Target, the archaeal DNA/RNA-binding protein Alba: MSSVRSDIIYIGKKPLMTYVTSAIIQLATLPIITIKARGQSMGVAIDVSQIVLRKTKPAFSIADIKIGSESLVSSDGRNRDVSTIDISIKRNTP
Starting binder, a nanobody (VHH) of 118 residues: QVQLQESGGGLVQAGGSLRLSCAASGSISSIIVMGWYRQAPGKEREFVAAIIKGGSKEYADSVKGRFTISRDNAKNTVYLQMNSLKPEDTAVYYCAVISLGDDFSLYWGQGTQVTVSS

The predicted pose of the binder on its target:
């Protein structure tokens, strides 16, 4: 369960290649995964997606990209709006 | 199309070391990831370490600094050097391989038991 059934990868503070490895491993058992990031992590999400596609070419492609915004409560209790990105990667059909 | 043979498990005292090996054969030219997972009784299988084609290595936080993954390309073998072992490391360790082959496939070994006594 801890990553075998998970179809969402949240980008945080780990090294970029940690997320790439997790994504590739998940795509071995799942037909689609979604990489989610907020704020300054969105560039990392894009990089992760592109490295995954390059390393697995031509097995997968981008299925969808959703850009949005959400309200978060910061450590000082104030609301802040941050940009979000969801990048979905799917297995290509033969 | 990929066959995996694991070895190196066993019983060891806390603080000790073990080295696991997993040899891959068959359609090995398409392998992009070699790595290790583990599963303790009553728990779900969890990622331990992986090495990606090109040499980048990734570790679970719980094993960083204690475990080292390496690959012998000539033998198509991945190793997991496990140092400073703790009772919490007790689990069945599974070799895992991802191949790009015709059908982007995940292959698992049969598992090898590692038991760390207090």
């Amino acid at each position: 369960m801890s990553s075998v059934r998970s179809d969402i990868i949240y980008i945080g503070k780990k090294p970029l290649m940690t997320y790439v490895t997790s994504a590739i491993i998940q795509l071995a058992t799942l037909p689609i995964i979604t990489i989610k990031a907020r704020g300054q992590s969105m560039g990392v999400a894009i990089d992760v997606s592109q490295i995954v596609l390059r390393k697995t070419k031509p097995a997968f492609s981008i299925a969808d990209i959703k850009i949005g915004s959400e309200s978060l409560v910061s450590s000082d209790g104030r609301n802040r709006d941050v940009s979000t990105i969801d990048i979905s990667i799917k297995r290509n059909t033969p | 199309q990929v066959q995996l043979q694991e070895s190196g498990g066993g019983l060891v005292q806390a603080g000790g070391s073990l080295r696991l090996s997993c040899a891959a054969s068959g359609s090995i030219s398409s392998i992009i990831v070699m790595g290790w997972y583990r599963q303790a009784p009553g728990k779900e299988r969890e990622f331990v370490a992986a090495i990606i084609k090109g040499g980048s290595k990734e570790y679970a936080d719980s094993v960083k600094g204690r475990f080292t993954i390496s690959r012998d390309n000539a033998k198509n073998t991945v190793y997991l050097q496990m140092n400073s072992l703790k009772p919490e490391d007790t689990a069945v360790y599974y070799c895992a391989v991802i191949s790009l082959g015709d059908d982007f496939s995940l292959y698992w070994g049969q598992g090898t038991q590692v038991t760390v006594s207090s």

Nothing here has been measured on real molecules: every structure, contact and change in binding is a computed prediction. Residues are numbered sequentially along each chain.

The site on the target is mostly helical. Met17, Thr18, Val20, Thr21, Ile24, Ile25, Leu27 and Ala28 form one stretch, with Lys55 and Thr56 nearby. Strand residues Phe60 and Arg91 and loop residue Val4 complete it. The surface is largely nonpolar, with positive charges at its edge.

In the starting binder, Phe104 in CDR3 reaches furthest, packing against target residues from Ile24 to Arg91. Ile98, also in CDR3, covers Ile24, Ile25 and Ala28. In CDR2, Ile52 meets Thr21 and Lys55, while Ser56 and Glu58 meet Met17. Each variant below is built on the running best, the strongest predicted design so far.

## Variant 1: Ala50→Phe

Binder residue Ala50 sits in CDR2, where its small side chain only grazes the target's Thr21. The edit puts a large aromatic ring there.

Per the model, binding after Ala50→Phe, relative to the running best, moves downward. The starting design stays the running best. Phe50 has no reliably predicted placement, so its contacts cannot be read. The likely problem is size: a ring may not fit where alanine does.

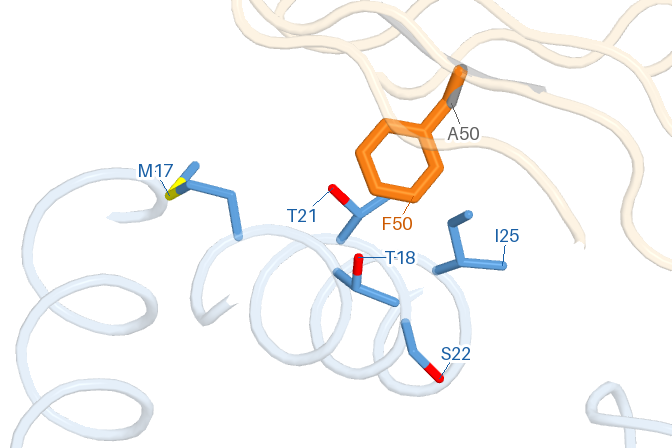
Ala50→Phe in CDR2, with the old side chain in gray, the new one in orange, and target residues including Met17, Thr21 and Ile25 in blue. The close-ups each come from a single predicted structure, whose polar contacts are dashed; a bond that most other predictions lack is treated as absent in the text.

## Variant 2: Asp103→Gly

Asp103, in CDR3, lies at the edge of the interface and makes only slight contact with the target's Arg91. Glycine removes both the side chain and its negative charge.

Mutant Asp103→Gly; the target binding is predicted to be enhanced. This edit is carried forward. Gly103 itself has no lasting contact with the target, but the side chain of Glu58 now hydrogen-bonds to the target's Ser22. That may help, though the contacts explain little of why losing an acid near an arginine is favorable.

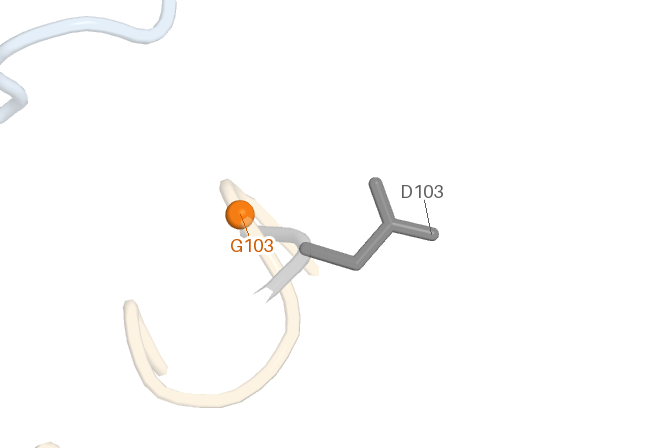
Asp103→Gly in CDR3, where no target residue lies close enough to be drawn.

## Variant 3: Lys53→Asp/Glu58→Thr/Asp102→Gly

Two edits fall in CDR2. Lys53 makes slight contact with the target's Lys55, and Glu58 packs against Thr21 and Ser22 while hydrogen-bonding to Ser22. The third, Asp102 in CDR3, has no stable contact.

With Lys53→Asp/Glu58→Thr/Asp102→Gly in place, the target is predicted to be engaged better than by the running best. All three edits are kept. Thr58 gives up the hydrogen bonds to Ser22 and packs against Thr18 and Thr21. Asp53 still only brushes Lys55, but now with opposite charge, which probably suits this basic edge better. The three edits arrive together, so none can be credited alone.

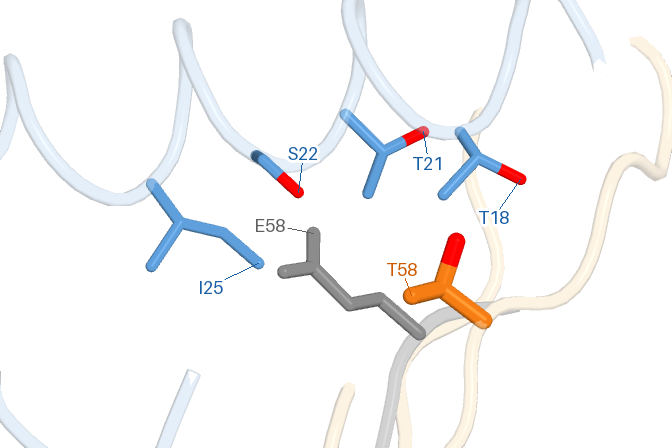
Glu58→Thr in CDR2, beside target residues Thr18, Thr21, Ser22 and Ile25.

## Variant 4: Ala50→Pro/Leu100→Met/Gly103→Lys/Phe104→Val

Ala50 lightly touches Thr21 and Ile25. The other three positions are in CDR3: Leu100 packs against Thr56, the backbone of Gly103 hydrogen-bonds to Arg91, and Phe104 covers Ile24, Leu27, Ala28, Thr56, Ala59 and Phe60.

All told, the Ala50→Pro/Leu100→Met/Gly103→Lys/Phe104→Val variant is predicted to bind the target far more weakly. The running best is unchanged. None of the new residues can be placed with confidence. One plausible cost is Lys103, which brings a positive charge toward Arg91, but the edits cannot be separated.

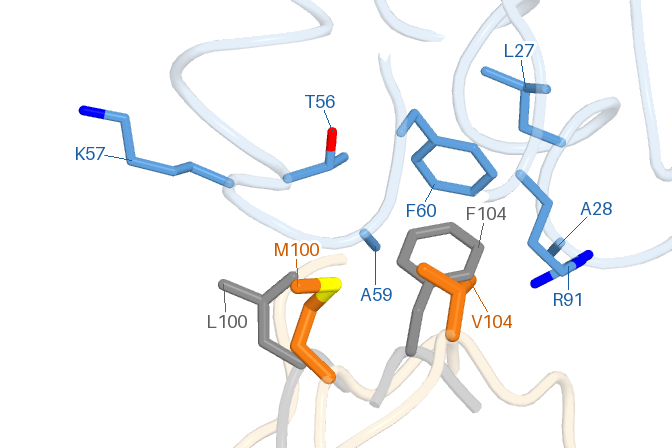
Phe104→Val and Leu100→Met in CDR3, near target residues Leu27, Thr56, Phe60 and Arg91.

## Variant 5: Phe104→Trp

Here Phe104 is changed alone. It packs across Ile24, Leu27, Ala28, Thr56, Ala59 and Phe60, and its backbone hydrogen-bonds to Arg91.

Per the model, binding after Phe104→Trp, relative to the running best, moves downward. Phe104 stays. Trp104 keeps most of these contacts, packs on Arg91 and adds a side-chain hydrogen bond to the backbone of Leu27, yet it loses Ile24. Nearby, Ile98 loses Ile24 and Ile25, and Ile52 loses Met17. The larger ring probably disturbs its neighbors more than its own contacts repay.

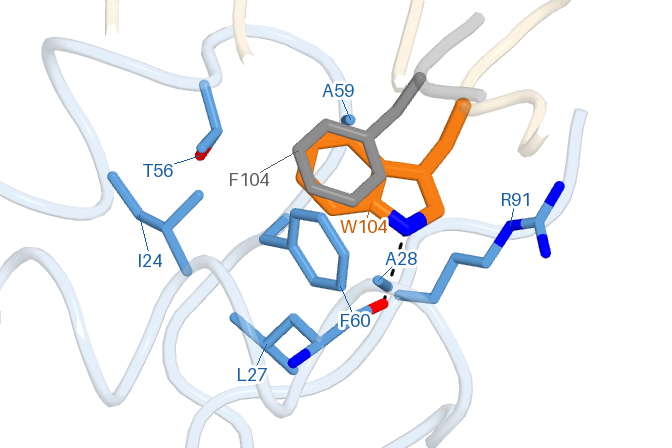
Phe104→Trp in CDR3, among target residues Ile24, Leu27, Thr56, Phe60 and Arg91.

## Variant 6: Phe104→Leu

The same position now takes a smaller, nonaromatic side chain, in place of a phenylalanine with the contacts just described.

Mutant Phe104→Leu; the target binding is predicted to be enhanced. Leu104 joins the running best. It still packs against Ile24, Leu27, Ala28, Thr56 and Phe60, though it loses Ala59 and the backbone hydrogen bond to Arg91. Ile32 in CDR1 gains Ile24, while Leu106 loses Ala28. A compact nonpolar side chain seems to suit this patch better than a ring.

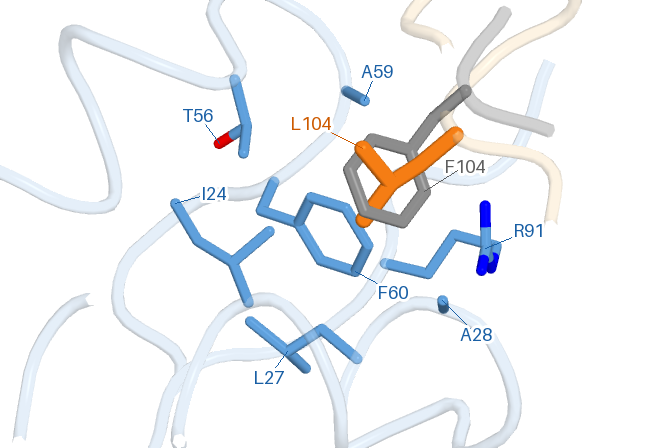
Phe104→Leu in CDR3, among target residues Ile24, Leu27, Ala28, Thr56 and Phe60.

## Variant 7: Ile52→Ser/Ser56→Phe/Gly103→Tyr/Leu104→Ser

Ile52 packs against Met17 and Lys55, and Ser56 against Met17. In CDR3, the Gly103 backbone hydrogen-bonds to Arg91, and Leu104 holds its nonpolar patch.

With Ile52→Ser/Ser56→Phe/Gly103→Tyr/Leu104→Ser in place, the target is predicted to be engaged far worse than by the running best. None of the four is kept. The binder shifts on the target. Phe56 packs against Met17 and Thr18, and Tyr103 finds Pro94, but Ser52 only skims Thr21 and Ser104 holds nothing. Swapping two nonpolar side chains for small polar ones is the likeliest cost.

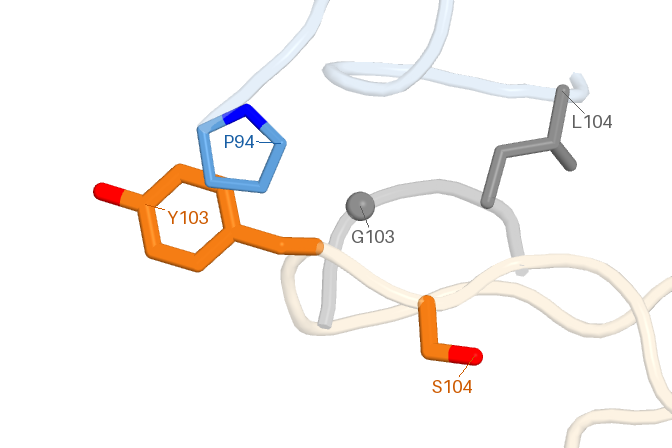
Leu104→Ser and Gly103→Tyr in CDR3, with target residue Pro94.

## Variant 8: Ile32→Phe/Ala50→Gly/Leu104→Tyr

Ile32 packs against Ile24, Ala50 lightly touches Thr21 and Ile25, and Leu104 covers Ile24, Leu27, Ala28, Thr56 and Phe60.

All told, the Ile32→Phe/Ala50→Gly/Leu104→Tyr variant is predicted to bind the target about as strongly as before. The running best stays as it was. The binder shifts again. Phe32 reaches Thr21 and Ile24, and Tyr37 gains a side-chain hydrogen bond to the backbone of Ile25. Tyr104 keeps only Thr56 and Phe60 while adding Ala59, and Ile52 loses Met17 and Lys55. Gains around Ile25 may offset these losses.

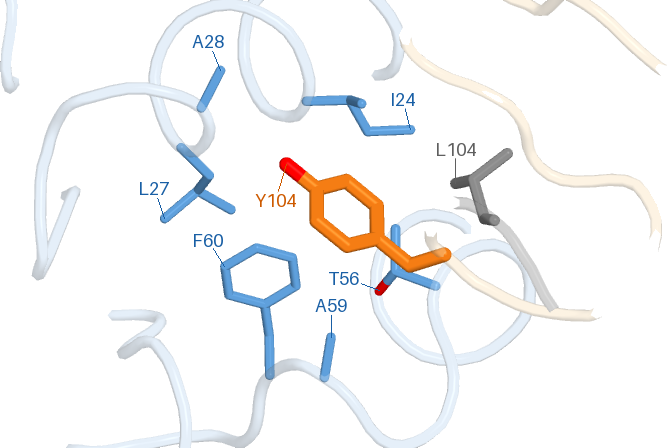
Leu104→Tyr in CDR3, near target residues Ile24, Leu27, Thr56, Ala59 and Phe60.

## Variant 9: Ile32→Asn/Ile52→Leu/Leu104→Phe

Ile32 packs against Ile24, Ile52 against Met17 and Lys55, and Leu104 against its usual patch. The last edit restores the starting residue at 104.

Per the model, binding after Ile32→Asn/Ile52→Leu/Leu104→Phe, relative to the running best, moves sharply downward. All three are dropped. Asn32 has no stable contact, Leu52 meets Thr21 instead of Met17 and Lys55, and Phe104 loses Ile24 and Leu27. Polar asparagine is probably a poor match for Ile24, though the shares of the three edits are unknown.

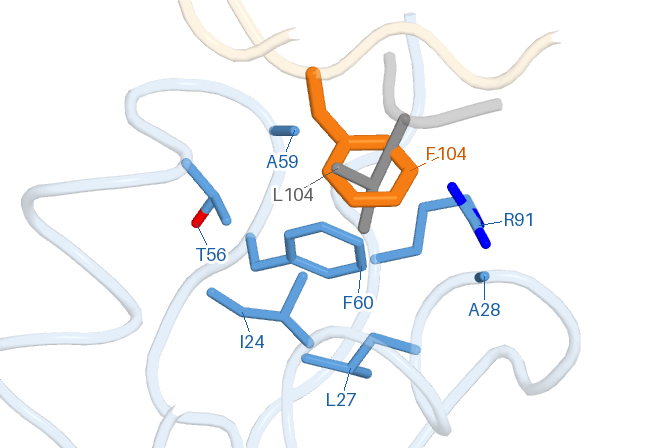
Leu104→Phe in CDR3, among target residues Ile24, Leu27, Ala59, Phe60 and Arg91.

## Variant 10: Ile52→Val

This edit isolates position 52 in CDR2, where Ile52 packs against Met17 and Lys55. Valine is shorter by a single carbon.

Mutant Ile52→Val; the target binding is predicted to be greatly diminished. Ile52 stays. Val52 keeps Lys55 and gains Thr21 but loses Met17, and Ile32 loses Ile24. The shorter side chain probably fills this spot less well, although so large a drop exceeds what the contacts readily explain.

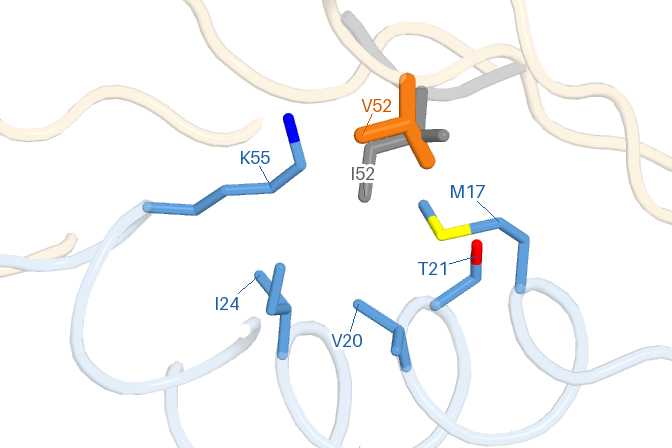
Ile52→Val in CDR2, near target residues Met17, Thr21, Ile24 and Lys55.

## Variant 11: Ala50→Pro/Ile52→Lys/Leu100→Val/Leu104→Trp

Ala50 touches Thr21 and Ile25 lightly, Ile52 packs against Met17 and Lys55, Leu100 against Thr56, and Leu104 against its nonpolar patch.

With Ala50→Pro/Ile52→Lys/Leu100→Val/Leu104→Trp in place, the target is predicted to be engaged far worse than by the running best, which is retained. The model settles on no dependable position for the new side chains. Lys52 would bring a positive charge toward Lys55, a likely penalty, but the blame cannot be divided.

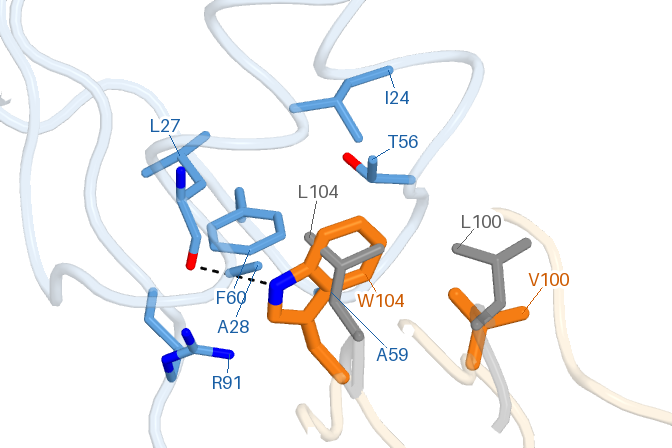
Leu104→Trp and Leu100→Val in CDR3, near target residues Ile24, Leu27, Thr56 and Phe60.

## Variant 12: Val33→Ile/Ser56→Asn/Ile98→Val/Leu106→Met

Val33 in CDR1 barely meets Ile24, and Ser56 packs against Met17. In CDR3, Ile98 covers Ile24, Ile25 and Ala28, while Leu106 lightly touches Ala28 and Thr29.

All told, the Val33→Ile/Ser56→Asn/Ile98→Val/Leu106→Met variant is predicted to bind the target more strongly. All four edits are carried forward. Ile33 packs against Thr21, Ile24 and Ile25, Met106 reaches Ile25, and Asn56 keeps Met17. Val98 retains only Ala28, and the Leu104 backbone now hydrogen-bonds to Arg91. The nonpolar cover over Ile25 is redistributed rather than lost, which may help, but no single edit earns the credit.

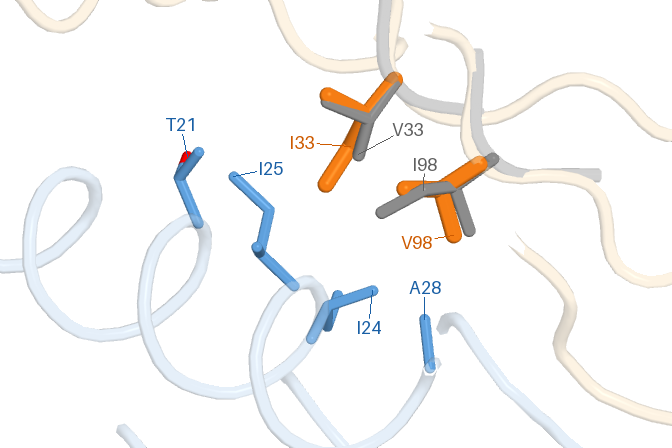
Ile98→Val and Val33→Ile, near target residues Thr21, Ile24, Ile25 and Ala28.

## Variant 13: Ile33→Val

This edit reverses one of the four just made. Ile33 packs against Thr21, Ile24 and Ile25.

Per the model, binding after Ile33→Val, relative to the running best, moves neither clearly up nor clearly down. Ile33 is retained. Val33 keeps Ile25 and loses the other two contacts. Both side chains are nonpolar and similar in size, so either probably serves, and Ile33 alone is unlikely to explain the previous result.

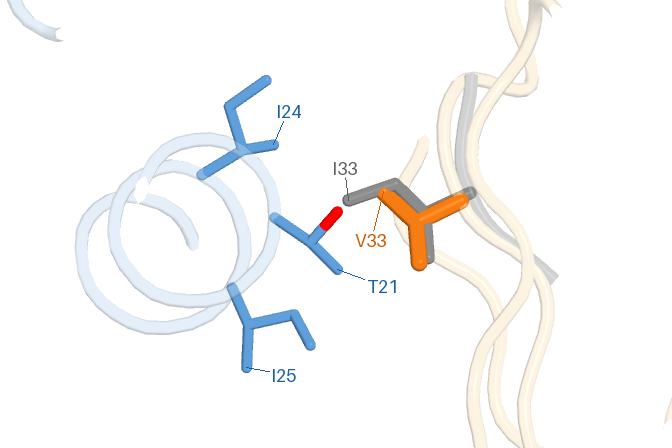
Ile33→Val in CDR1, near target residues Thr21, Ile24 and Ile25.

## Variant 14: Leu100→Ile

Leu100, in CDR3, packs against Thr56. Isoleucine has the same number of atoms in a different branching pattern.

Mutant Leu100→Ile; the target binding is predicted to be roughly preserved. Leu100 is retained. Ile100 makes only slight contact with Lys55 and Thr56. Equal size and similar nonpolar character likely explain the small effect.

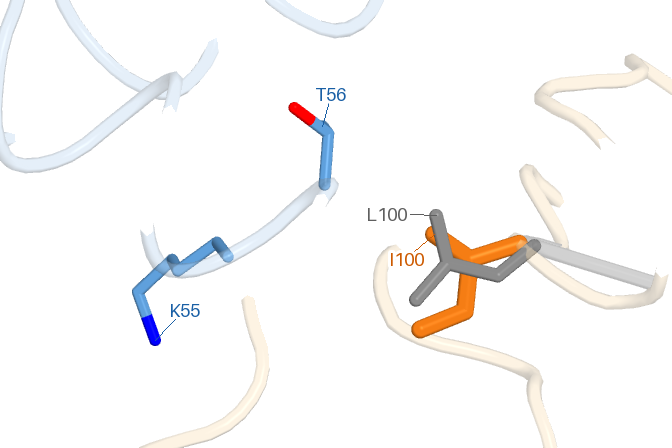
Leu100→Ile in CDR3, beside target residues Lys55 and Thr56.

## Variant 15: Ile33→Tyr/Thr58→Ala/Leu104→Ile

Ile33 packs against Thr21, Ile24 and Ile25. Thr58 lightly touches Met17, Thr18 and Thr21. Leu104 covers its patch, with its backbone hydrogen-bonded to Arg91.

With Ile33→Tyr/Thr58→Ala/Leu104→Ile in place, the target is predicted to be engaged far worse than by the running best. All three are set aside. The new side chains cannot be located reliably. Tyr33 is much bulkier than the isoleucine or valine that serve there, a possible cause that these combined edits cannot confirm.

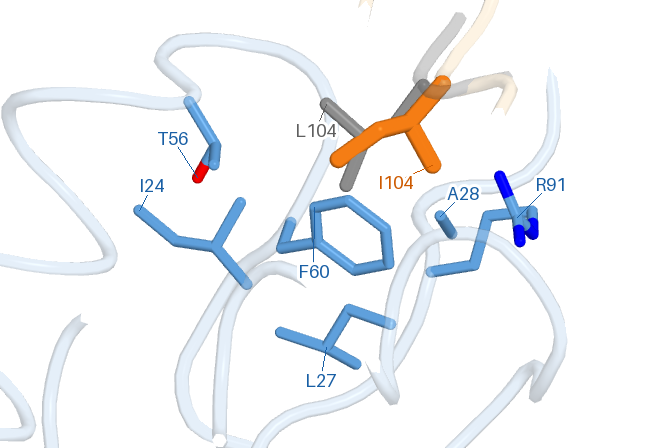
Leu104→Ile in CDR3, near target residues Ile24, Leu27, Ala28, Thr56 and Phe60.

## Variant 16: Ile32→Val/Ile52→Met/Leu104→Ser

Ile32 packs against Ile24, Ile52 against Met17 and Lys55, and Leu104 against Ile24, Leu27, Ala28, Thr56 and Phe60.

All told, the Ile32→Val/Ile52→Met/Leu104→Ser variant is predicted to bind the target more weakly. The running best stands. Met52 spreads over Met17, Val20, Thr21 and Lys55, but Val32 makes only slight contact, and Ser104 packs against Phe60 alone. The backbone hydrogen bond from 104 to Arg91 survives, so the likely loss is nonpolar contact.

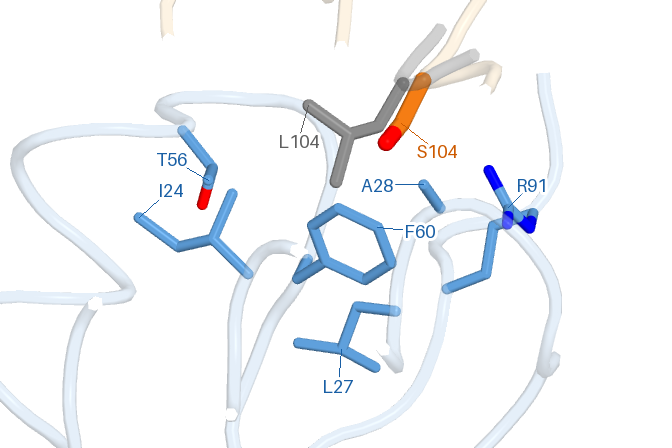
Leu104→Ser in CDR3, near target residues Ile24, Leu27, Thr56, Phe60 and Arg91.

## The best design

The design from variant 12 remains the overall best, and its predicted binding is far stronger than that of the starting binder.

Best design: QVQLQESGGGLVQAGGSLRLSCAASGSISSIIIMGWYRQAPGKEREFVAAIIDGGNKTYADSVKGRFTISRDNAKNTVYLQMNSLKPEDTAVYYCAVVSLGGGLSMYWGQGTQVTVSS

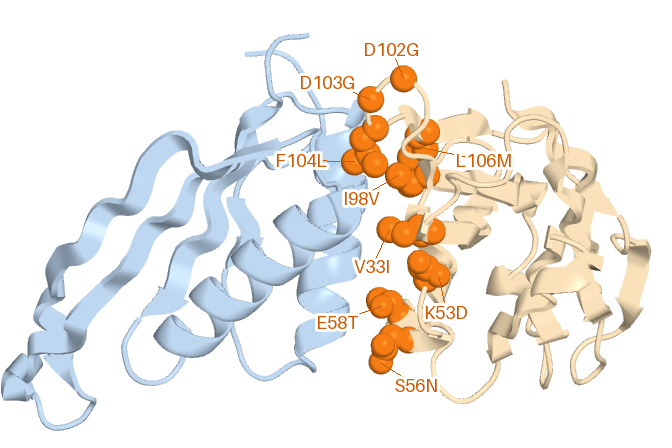
The whole complex, with the target in pale blue, the binder in pale orange, and side chains that differ from the starting design as orange spheres.

## What this target wants from a binder

The predictions favor a nonpolar core with modest side chains. Position 104 carries the widest contact, over Ile24, Leu27, Ala28, Thr56 and Phe60. Leucine does best there: it improves on phenylalanine, while tryptophan alone is worse. Serine appears only in weakened combinations, though tyrosine is tolerated in one.

Position 52 favors isoleucine against Met17 and Lys55. Even valine alone costs a great deal, and every other replacement there belongs to a weakened combination.

Around Ile24 and Ile25, nonpolar residues at 32, 33, 98 and 106 fit the surface. Position 33 accepts valine or isoleucine, and position 100 accepts leucine or isoleucine beside Thr56. Position 50 favors a small residue: phenylalanine alone weakens binding.

At the edge, glycine at 103 is preferred to aspartate. Aspartate at 53, opposite Lys55, and threonine at 58 come with an improvement, but their separate effects are untested. The same holds for asparagine at 56.

The predictions advise against oversized rings at 50 and 104. More tentatively, they caution against polar replacements in the nonpolar core and added positive charge near Lys55 or Arg91, since those edits were tried only in combinations.